Substitutions in an antibody Fv designed against a molybdopterin synthase sulfur carrier subunit

The starting design is an antibody Fv that sits across a strand, a helix and the adjoining loops of its target, the molybdopterin synthase sulfur carrier subunit from Gammaproteobacteria. All structures and effects on binding described here come from computational prediction, not from experiment.

Target: MASRGQSVKVLFFAKLREQLGSSGLELDIPACTVAELKQALITHSQGAWREALEQDNLICAVNQGVAHDQRQVEPGDEVAFFPPVTGG

Starting design: VH: EVQLVQSGAEVKKPGESLKISCKGSGYHRFVSLDGWVRQMPGKGLEWMGIIDLFLSEIRYSPSFQGQVTISADKSITTAYLQWSSLKASDTAMYYCARGGEEDGWTFAYWGQGTLVTVSS VL: DIVMTQTPLSSPVTLGQPASISCRSSQSLVNGDGDNTLSWLQQRPGQPPRLLIYKASNRFSGVPDRFSGSGAGTDFTLKISRVEAEDVGVYYCMQHLNKTYTFGGGTKVEIK

Here is the predicted structure of the unmutated complex.
């Protein structure tokens, strides 16, 4: 029964780990968009994560595929966030 | 409108165990939070702890850490408070509270209370 | 540990007159979004607590407009513009900053 894999696994990489003080978490959350997931994370941190998660060009991947804010996230998915890429 | 219904009054002896419950109609979409509050006879409100089902995390007030166990079963929207060995000083009214949609951390909804009486 | 100090302890009020209750916190209650994590509760005799005000100044659904909240940071006030008989009870402030909760000691409002 795949229903007990109902958590969304969230991972933070690179400088985001430092900015958020976390490498990730597992969320018991219903199906939502990436945008809604970001808002849930901001709400759960009582706003502490807003600056990092609302920054321009934040990179998101869902199950290792690059995703935009409207991408559907379902229980059991893995969502990764990376800081924006700037020139080298 | 969210309604929280708590289990009925309990009369117990010191040393006995007890598990009381709080059942609601559901949790909010992004915040699944239950809290427990003690009110000793004639006294004010005391926060005991919360369970955050969003992260599967329990946080106790320092005064209650190790004194009670908070748990929940999200599938039946029910939170629990339990003692392994009651003391006479546990005689009190116990309220559950649940977060609201406006701010998921504000105790917006409250149960009717469970009176626990512990006496020889 | 955030300490909440509530005054007065008792507020006897003539029916139809205003009441004012103060709550002070030992530290700022402003969260990462700039919201004041301060609520006001009413507990009528023999009843469970009931939410009146959240985020310092927002009335909860179904709460009469004679109840208003104000303040920010560490200093908060609940006002009842015209006290009615059903307003008798104990009022508590409550903070929820950083997933911890603290209640004020309560203010008993009664009709004199």
């Amino acid at each position: 029964m795949a229903s007990r894999g109902q958590s969304v696994k969230v991972l933070f990489f690179a400088k985001l780990r430092e900015q958020l003080g976390s490498s990730g978490l597992e969320l018991d959350i219903p199906a939502c968009t990436v945008a809604e997931l970001k808002q849930a994370l901001i709400t759960h941190s009582q706003g502490a994560w807003r600056e990092a998660l609302e920054q321009d060009n934040l990179i998101c991947a869902v199950n290792q595929g690059v995703a935009h804010d409207q991408r559907q996230v379902e229980p059991g998915d893995e969502v990764a966030f990376f800081p924006p890429v700037t020139g080298g | 409108e969210v309604q929280l219904v708590q289990s009925g009054a309990e009369v117990k002896k010191p040393g006995e165990s007890l598990k009381i419950s709080c059942k609601g109609s559901g949790y909010h979409r992004f915040v699944s939070l239950d809290g427990w509050v003690r009110q000793m006879p004639g006294k004010g409100l005391e926060w005991m702890g919360i369970i955050d089902l969003f992260l599967s995390e329990i946080r106790y007030s320092p005064s209650f850490q190790g004194q009670v166990t908070i748990s929940a079963d999200k599938s039946i929207t029910t939170a629990y408070l339990q003692w392994s060995s009651l003391k006479a000083s546990d005689t009190a009214m116990y309220y559950c509270a649940r977060g609201g949609e406006e701010d998921g951390w504000t105790f917006a909804y409250w149960g009717q209370g469970t009176l626990v009486t512990v006496s020889s | 540990d955030i300490v909440m100090t509530q005054t007065p302890l008792s507020s006897p009020v003539t029916l139809g007159q205003p009441a004012s209750i103060s709550c002070r916190s030992s530290q700022s209650l402003v969260n990462g979004d700039g919201d004041n994590t301060l609520s006001w509760l009413q507990q009528r005799p023999g009843q469970p607590p009931r939410l009146l005000i959240y985020k310092a100044s927002n009335r909860f659904s179904g709460v009469p407009d004679r109840f208003s909240g104000s303040g920010a940071g560490t200093d908060f006030t609940l006002k009842i513009s015209r006290v009615e008989a059903e307003d008798v009870g104990v009022y508590y402030c409550m903070q929820h900053l950083n997933k911890t909760y603290t209640f004020g000691g309560g203010t008993k409002v009664e009709i004199k």

Residues are numbered sequentially along each chain, not by an antibody convention. In CDR-H2, heavy-chain F54 and L55 lie where the target strand carrying L25 and L27 meets the helix carrying H44. CDR-H1 reaches target E36, heavy-chain framework residue K74 forms a salt bridge with target D28, and CDR-H3 meets the end of the helix. The light chain holds the following loop around target Q46. Each mutant is built from and compared with the best design so far, termed the template.

The first mutant combines heavy-chain L53G and F54I in CDR-H2. L53 only grazes target D28, whereas F54 rests against target L27, I29, A40 and H44 and shares a backbone hydrogen bond with D28. The pair seems to enhance predicted affinity and is carried forward. I54 keeps these interactions except the contact with A40, while heavy-chain F30 and light-chain K99 gain hydrogen bonds to target H44. A less bulky loop may let its neighbours settle closer, but neither substitution can be credited alone.

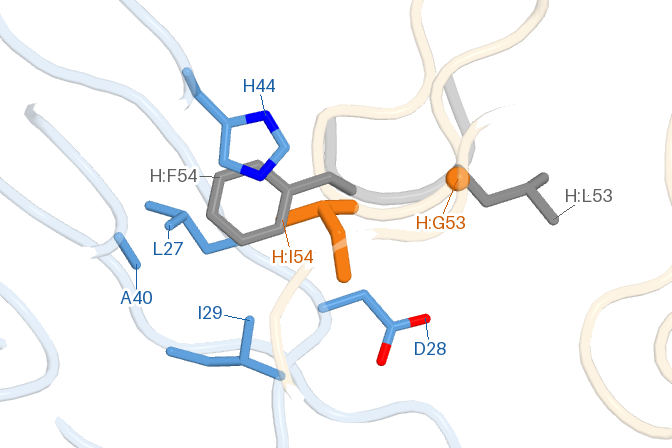
Heavy-chain L53G and F54I with target L27, D28, I29, A40 and H44, showing old side chains in gray, new ones in orange and target residues in blue. In every panel, a dashed line is a polar contact in that particular model; only those that persist from model to model count as bonds in the text.

Heavy-chain L55F replaces a leucine that touches target L25 and H44. Computed affinity following this substitution turns out higher, and F55 joins the template. The ring retains both contacts and also reaches target L27 and L41, while CDR-H1 exchanges some of its interactions. The larger nonpolar side chain probably fills the hydrophobic space between strand and helix more completely.

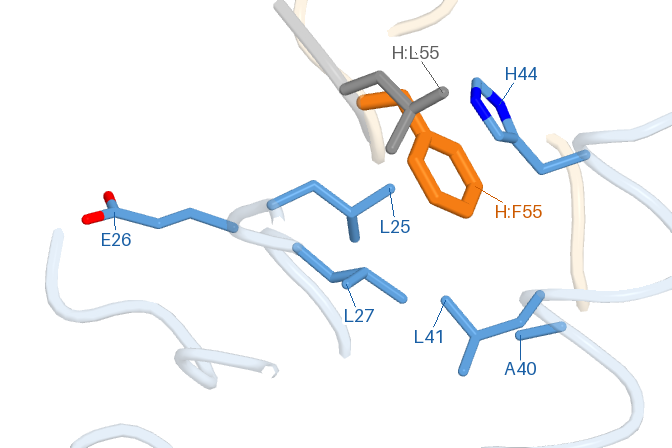
Heavy-chain L55F with target L25, L27, L41 and H44.

Heavy-chain F55Q puts a polar amide in place of the ring lying against target L25, L27, L41 and H44. Predicted binding goes down sharply, and F55 is retained. The mutant cannot be placed reliably on the target, so its contacts are unknown. Glutamine is presumably a poor match for a patch lined with leucines.

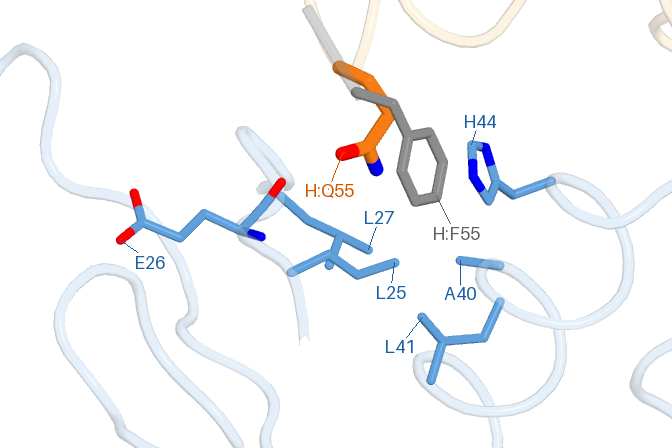
Heavy-chain F55Q overlaid on the template's pose, with target L25, L27, L41 and H44.

Heavy-chain W105T alters a CDR-H3 tryptophan that hydrogen-bonds to the backbone of target T43 and leans on target Q46. The substitution seems to diminish modelled affinity greatly and is set aside. No dependable binding arrangement emerges. Threonine is probably too short to supply either the indole's broad surface or its hydrogen bond.

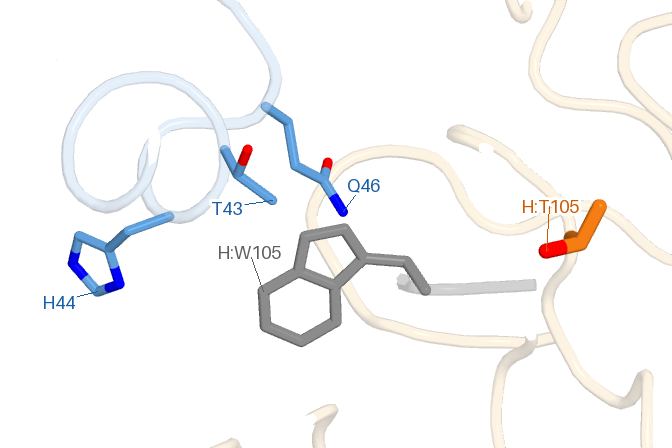
Heavy-chain W105T overlaid on the template's pose, with target T43, H44 and Q46.

Heavy-chain W105L exchanges the same tryptophan, in contact with target T43 and Q46, for an aliphatic residue. Predicted affinity turns out lower, so W105 stays. Leucine still touches Q46 but loses the hydrogen bond to T43, and contacts shift in CDR-H1 and CDR-L1. The milder penalty relative to threonine suggests that nonpolar bulk replaces part of what tryptophan provides.

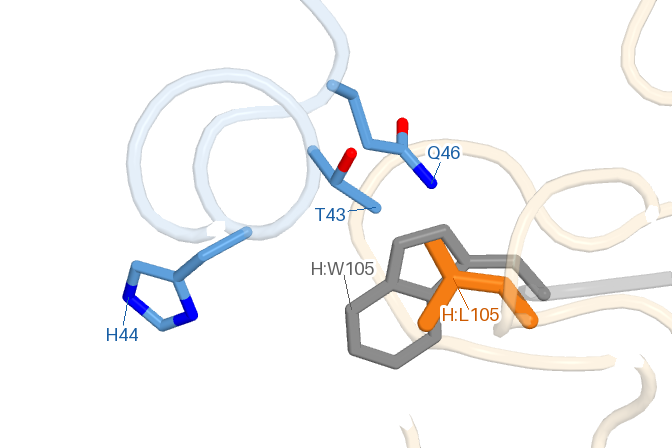
Heavy-chain W105L with target T43, H44 and Q46.

Heavy-chain G104K adds a side chain at the adjacent CDR-H3 position, where glycine has no consistent contact with the target. Computed binding goes up substantially, and K104 enters the template. The lysine lies against target T43. Heavy-chain R29 regains a hydrogen bond to the backbone of target A31, and heavy-chain F30 trades contacts with target Q39 and A40 for I29 and C32. Lysine's long chain may cover otherwise unused helix surface, although the contacts leave the size of the gain unexplained.

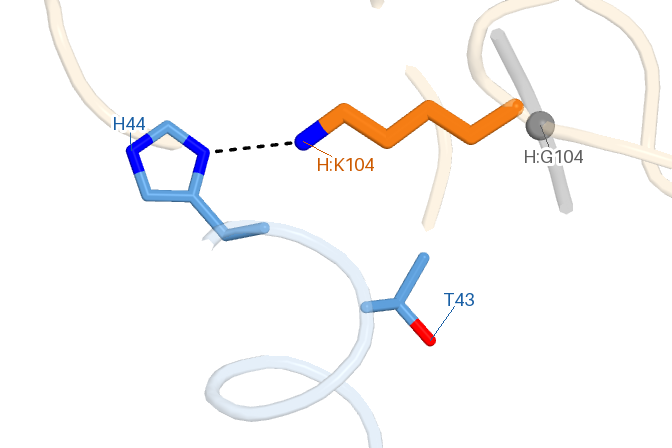
Heavy-chain G104K with target T43 and H44.

The next mutant pairs heavy-chain D52Q in CDR-H2 with light-chain N98S in CDR-L3. In the template, D52 makes marginal contact with target H44, and the backbone of N98 hydrogen-bonds to target Q46. Together the substitutions seem to diminish predicted affinity severely, and neither is kept. The complex is too uncertain for contacts to be assigned. Glutamine might crowd H44, or serine might reshape the light-chain loop, but their effects cannot be separated.

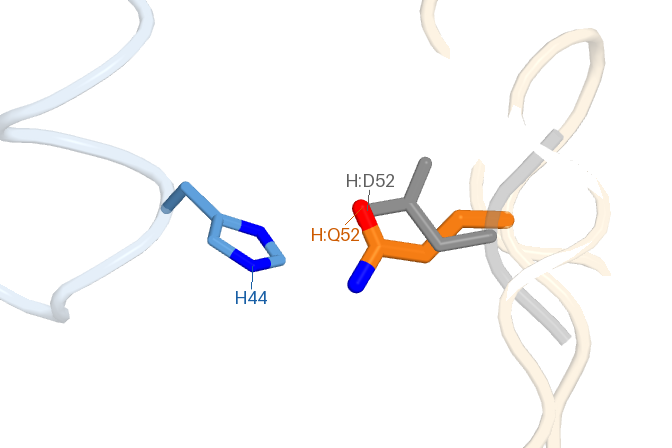
Heavy-chain D52Q overlaid on the template's pose, with target H44.

Heavy-chain K104P replaces the lysine resting on target T43. Modelled affinity turns out much lower, and the template is unchanged. Proline also touches T43, while heavy-chain I54 no longer rests against target D28. So small a change in contacts hardly accounts for the result, which may reflect the lost charge or a constrained CDR-H3 backbone.

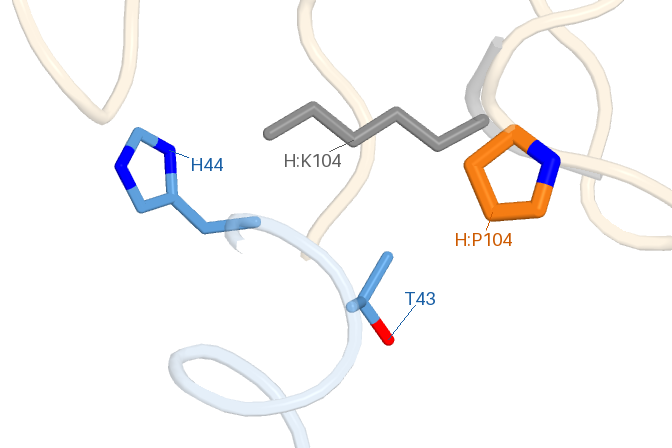
Heavy-chain K104P with target T43 and H44.

Heavy-chain K104T is combined with light-chain G32A in CDR-L1. The lysine touches target T43, and the glycine shares a backbone hydrogen bond with target Q46. Predicted binding goes down steeply, and both substitutions are dropped. T104 maintains contact with T43, whereas A32 loses the hydrogen bond and instead touches target G47. Heavy-chain I54 also exchanges its packing against target L27 and D28 for H44. Either the missing lysine or the added methyl group in CDR-L1 could be responsible.

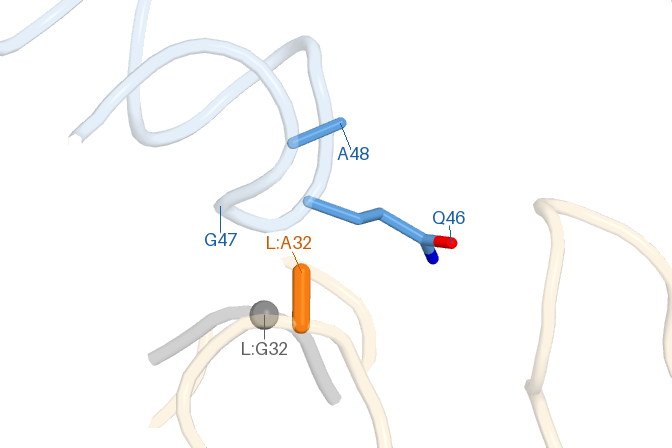
Light-chain G32A with target Q46, G47 and A48.

Heavy-chain K104E reverses the charge of the residue lying on target T43. It seems to diminish computed affinity greatly, so K104 remains. Glutamate still reaches T43, but contacts are lost elsewhere, including that between heavy-chain F55 and target L41. Because proline, threonine and glutamate all touch T43, that contact alone does not explain the preference for lysine. Its length and positive charge may both matter, although no salt bridge is seen.

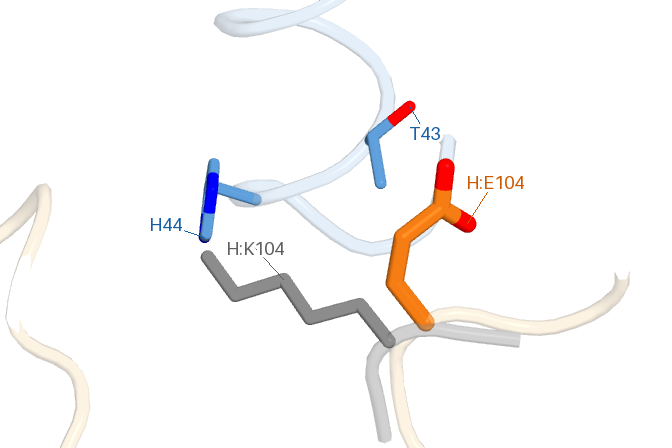
Heavy-chain K104E with target T43 and H44.

Heavy-chain R29K changes a CDR-H1 arginine that hydrogen-bonds to the backbone of target A31 and forms a salt bridge with target E36. Predicted affinity turns out essentially unchanged, and the template keeps R29. Lysine preserves the hydrogen bond and touches target P30, without the salt bridge. That ion pair thus appears dispensable when another long, positively charged donor occupies the position.

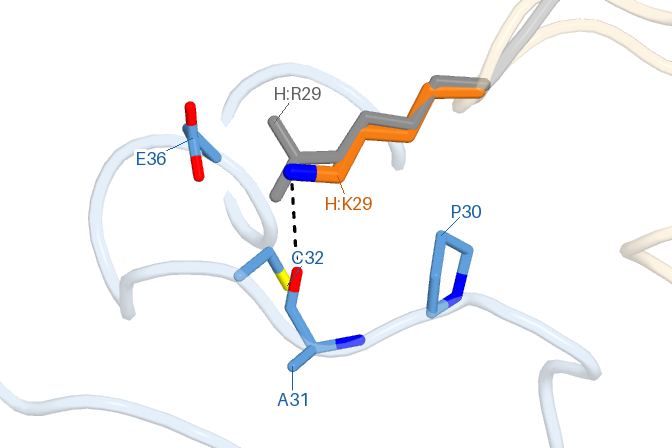
Heavy-chain R29K with target P30, A31, C32 and E36.

Heavy-chain R29M substitutes an uncharged chain for the arginine linking target A31 and E36. Modelled binding goes down sharply, and the substitution is discarded. Methionine only brushes target I29 and E36, and the Fv shifts on the target. Heavy-chain F30 loses contact with target I29 and C32, and heavy-chain K74 loses its hydrogen bond to the backbone of target D28. The contrast with lysine suggests that charge or hydrogen bonding at this position anchors the edge of the interface.

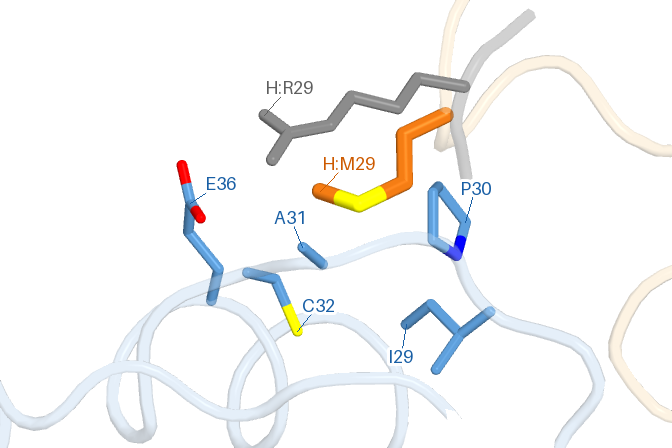
Heavy-chain R29M with target I29, P30, A31, C32 and E36.

Heavy-chain I54A shortens a residue that lies against target L27 and D28 and pairs with the D28 backbone. It seems to diminish predicted affinity, so I54 is retained. Alanine keeps the backbone hydrogen bond but gives up the packing, and heavy-chain F55 loses contact with target L41. Isoleucine probably both covers the strand and helps position the neighbouring ring.

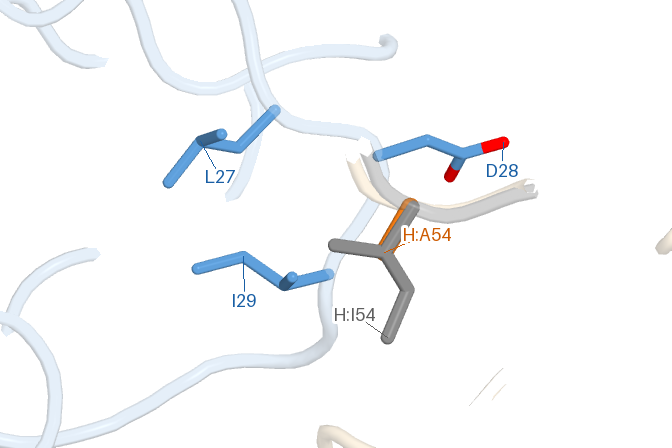
Heavy-chain I54A with target L27, D28 and I29.

Heavy-chain G53T introduces a branched side chain where glycine scarcely reaches target D28. Computed binding stays about level, and the template keeps G53. Threonine is similarly peripheral, while contact with target I29 passes from heavy-chain F30 to I54. The position appears to contribute little directly to the interface.

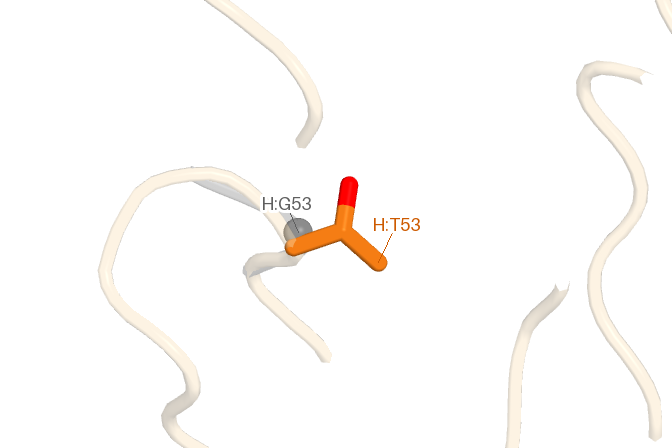
Heavy-chain G53T, with no target residue near enough to be drawn.

Another mutant combines heavy-chain R29Y and F55N. The arginine engages target A31 and E36, and the phenylalanine covers target L25, L27, L41 and H44. Predicted affinity turns out far lower, and neither substitution is adopted. No trustworthy model of the complex is obtained. Removing both a positive charge and a hydrophobic ring is plausibly costly, as with R29M and F55Q, but the share of each is unknown.

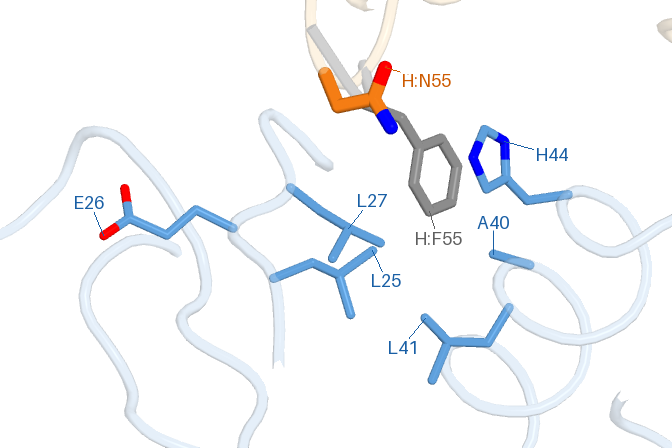
Heavy-chain F55N overlaid on the template's pose, with target L25, L27, L41 and H44.

The best design in the series carries heavy-chain L53G, F54I, L55F and G104K with an unaltered light chain. Its interface is modelled with confidence, and its predicted binding ranks far above that of the starting design.

Final design: VH: EVQLVQSGAEVKKPGESLKISCKGSGYHRFVSLDGWVRQMPGKGLEWMGIIDGIFSEIRYSPSFQGQVTISADKSITTAYLQWSSLKASDTAMYYCARGGEEDKWTFAYWGQGTLVTVSS VL: DIVMTQTPLSSPVTLGQPASISCRSSQSLVNGDGDNTLSWLQQRPGQPPRLLIYKASNRFSGVPDRFSGSGAGTDFTLKISRVEAEDVGVYYCMQHLNKTYTFGGGTKVEIK

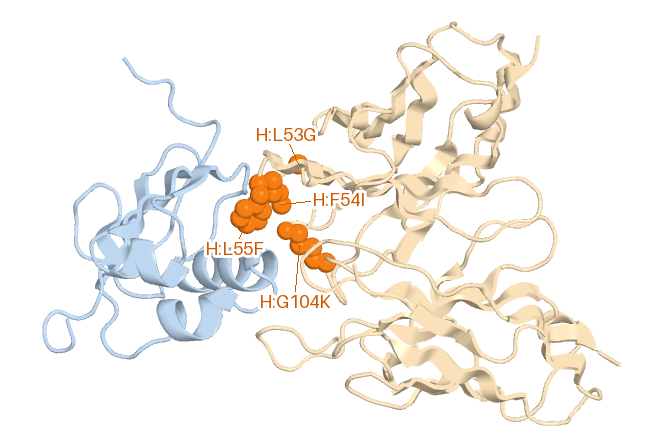
The whole final complex, with the target in pale blue, the Fv in pale orange and side chains that differ from the start as orange spheres.

Against this target, the predictions favor a hydrophobic centre flanked by polar anchors. At heavy-chain position 55, phenylalanine covers target L25, L27, L41 and H44 more fully than leucine does, and position 54 benefits from a nonpolar side chain such as isoleucine beside target L27. Heavy-chain position 104 prefers lysine over target T43, and position 105 prefers tryptophan, which combines bulk with a hydrogen bond to the T43 backbone. Heavy-chain position 29 accepts arginine or lysine near target A31, while position 53 tolerates glycine or threonine.

The favored interface also retains salt bridges from heavy-chain K74 to target D28 and from light-chain D33 to target R50, along with light-chain backbone hydrogen bonds to target Q46, although none is tested in isolation. On the heavy chain, the predictions disfavor a polar amide at 55, alanine at 54, threonine or leucine at 105, proline or glutamate at 104, and loss of the positive charge at 29. Heavy-chain D52Q and K104T and light-chain G32A and N98S also warrant caution, though each is assessed only as part of a pair.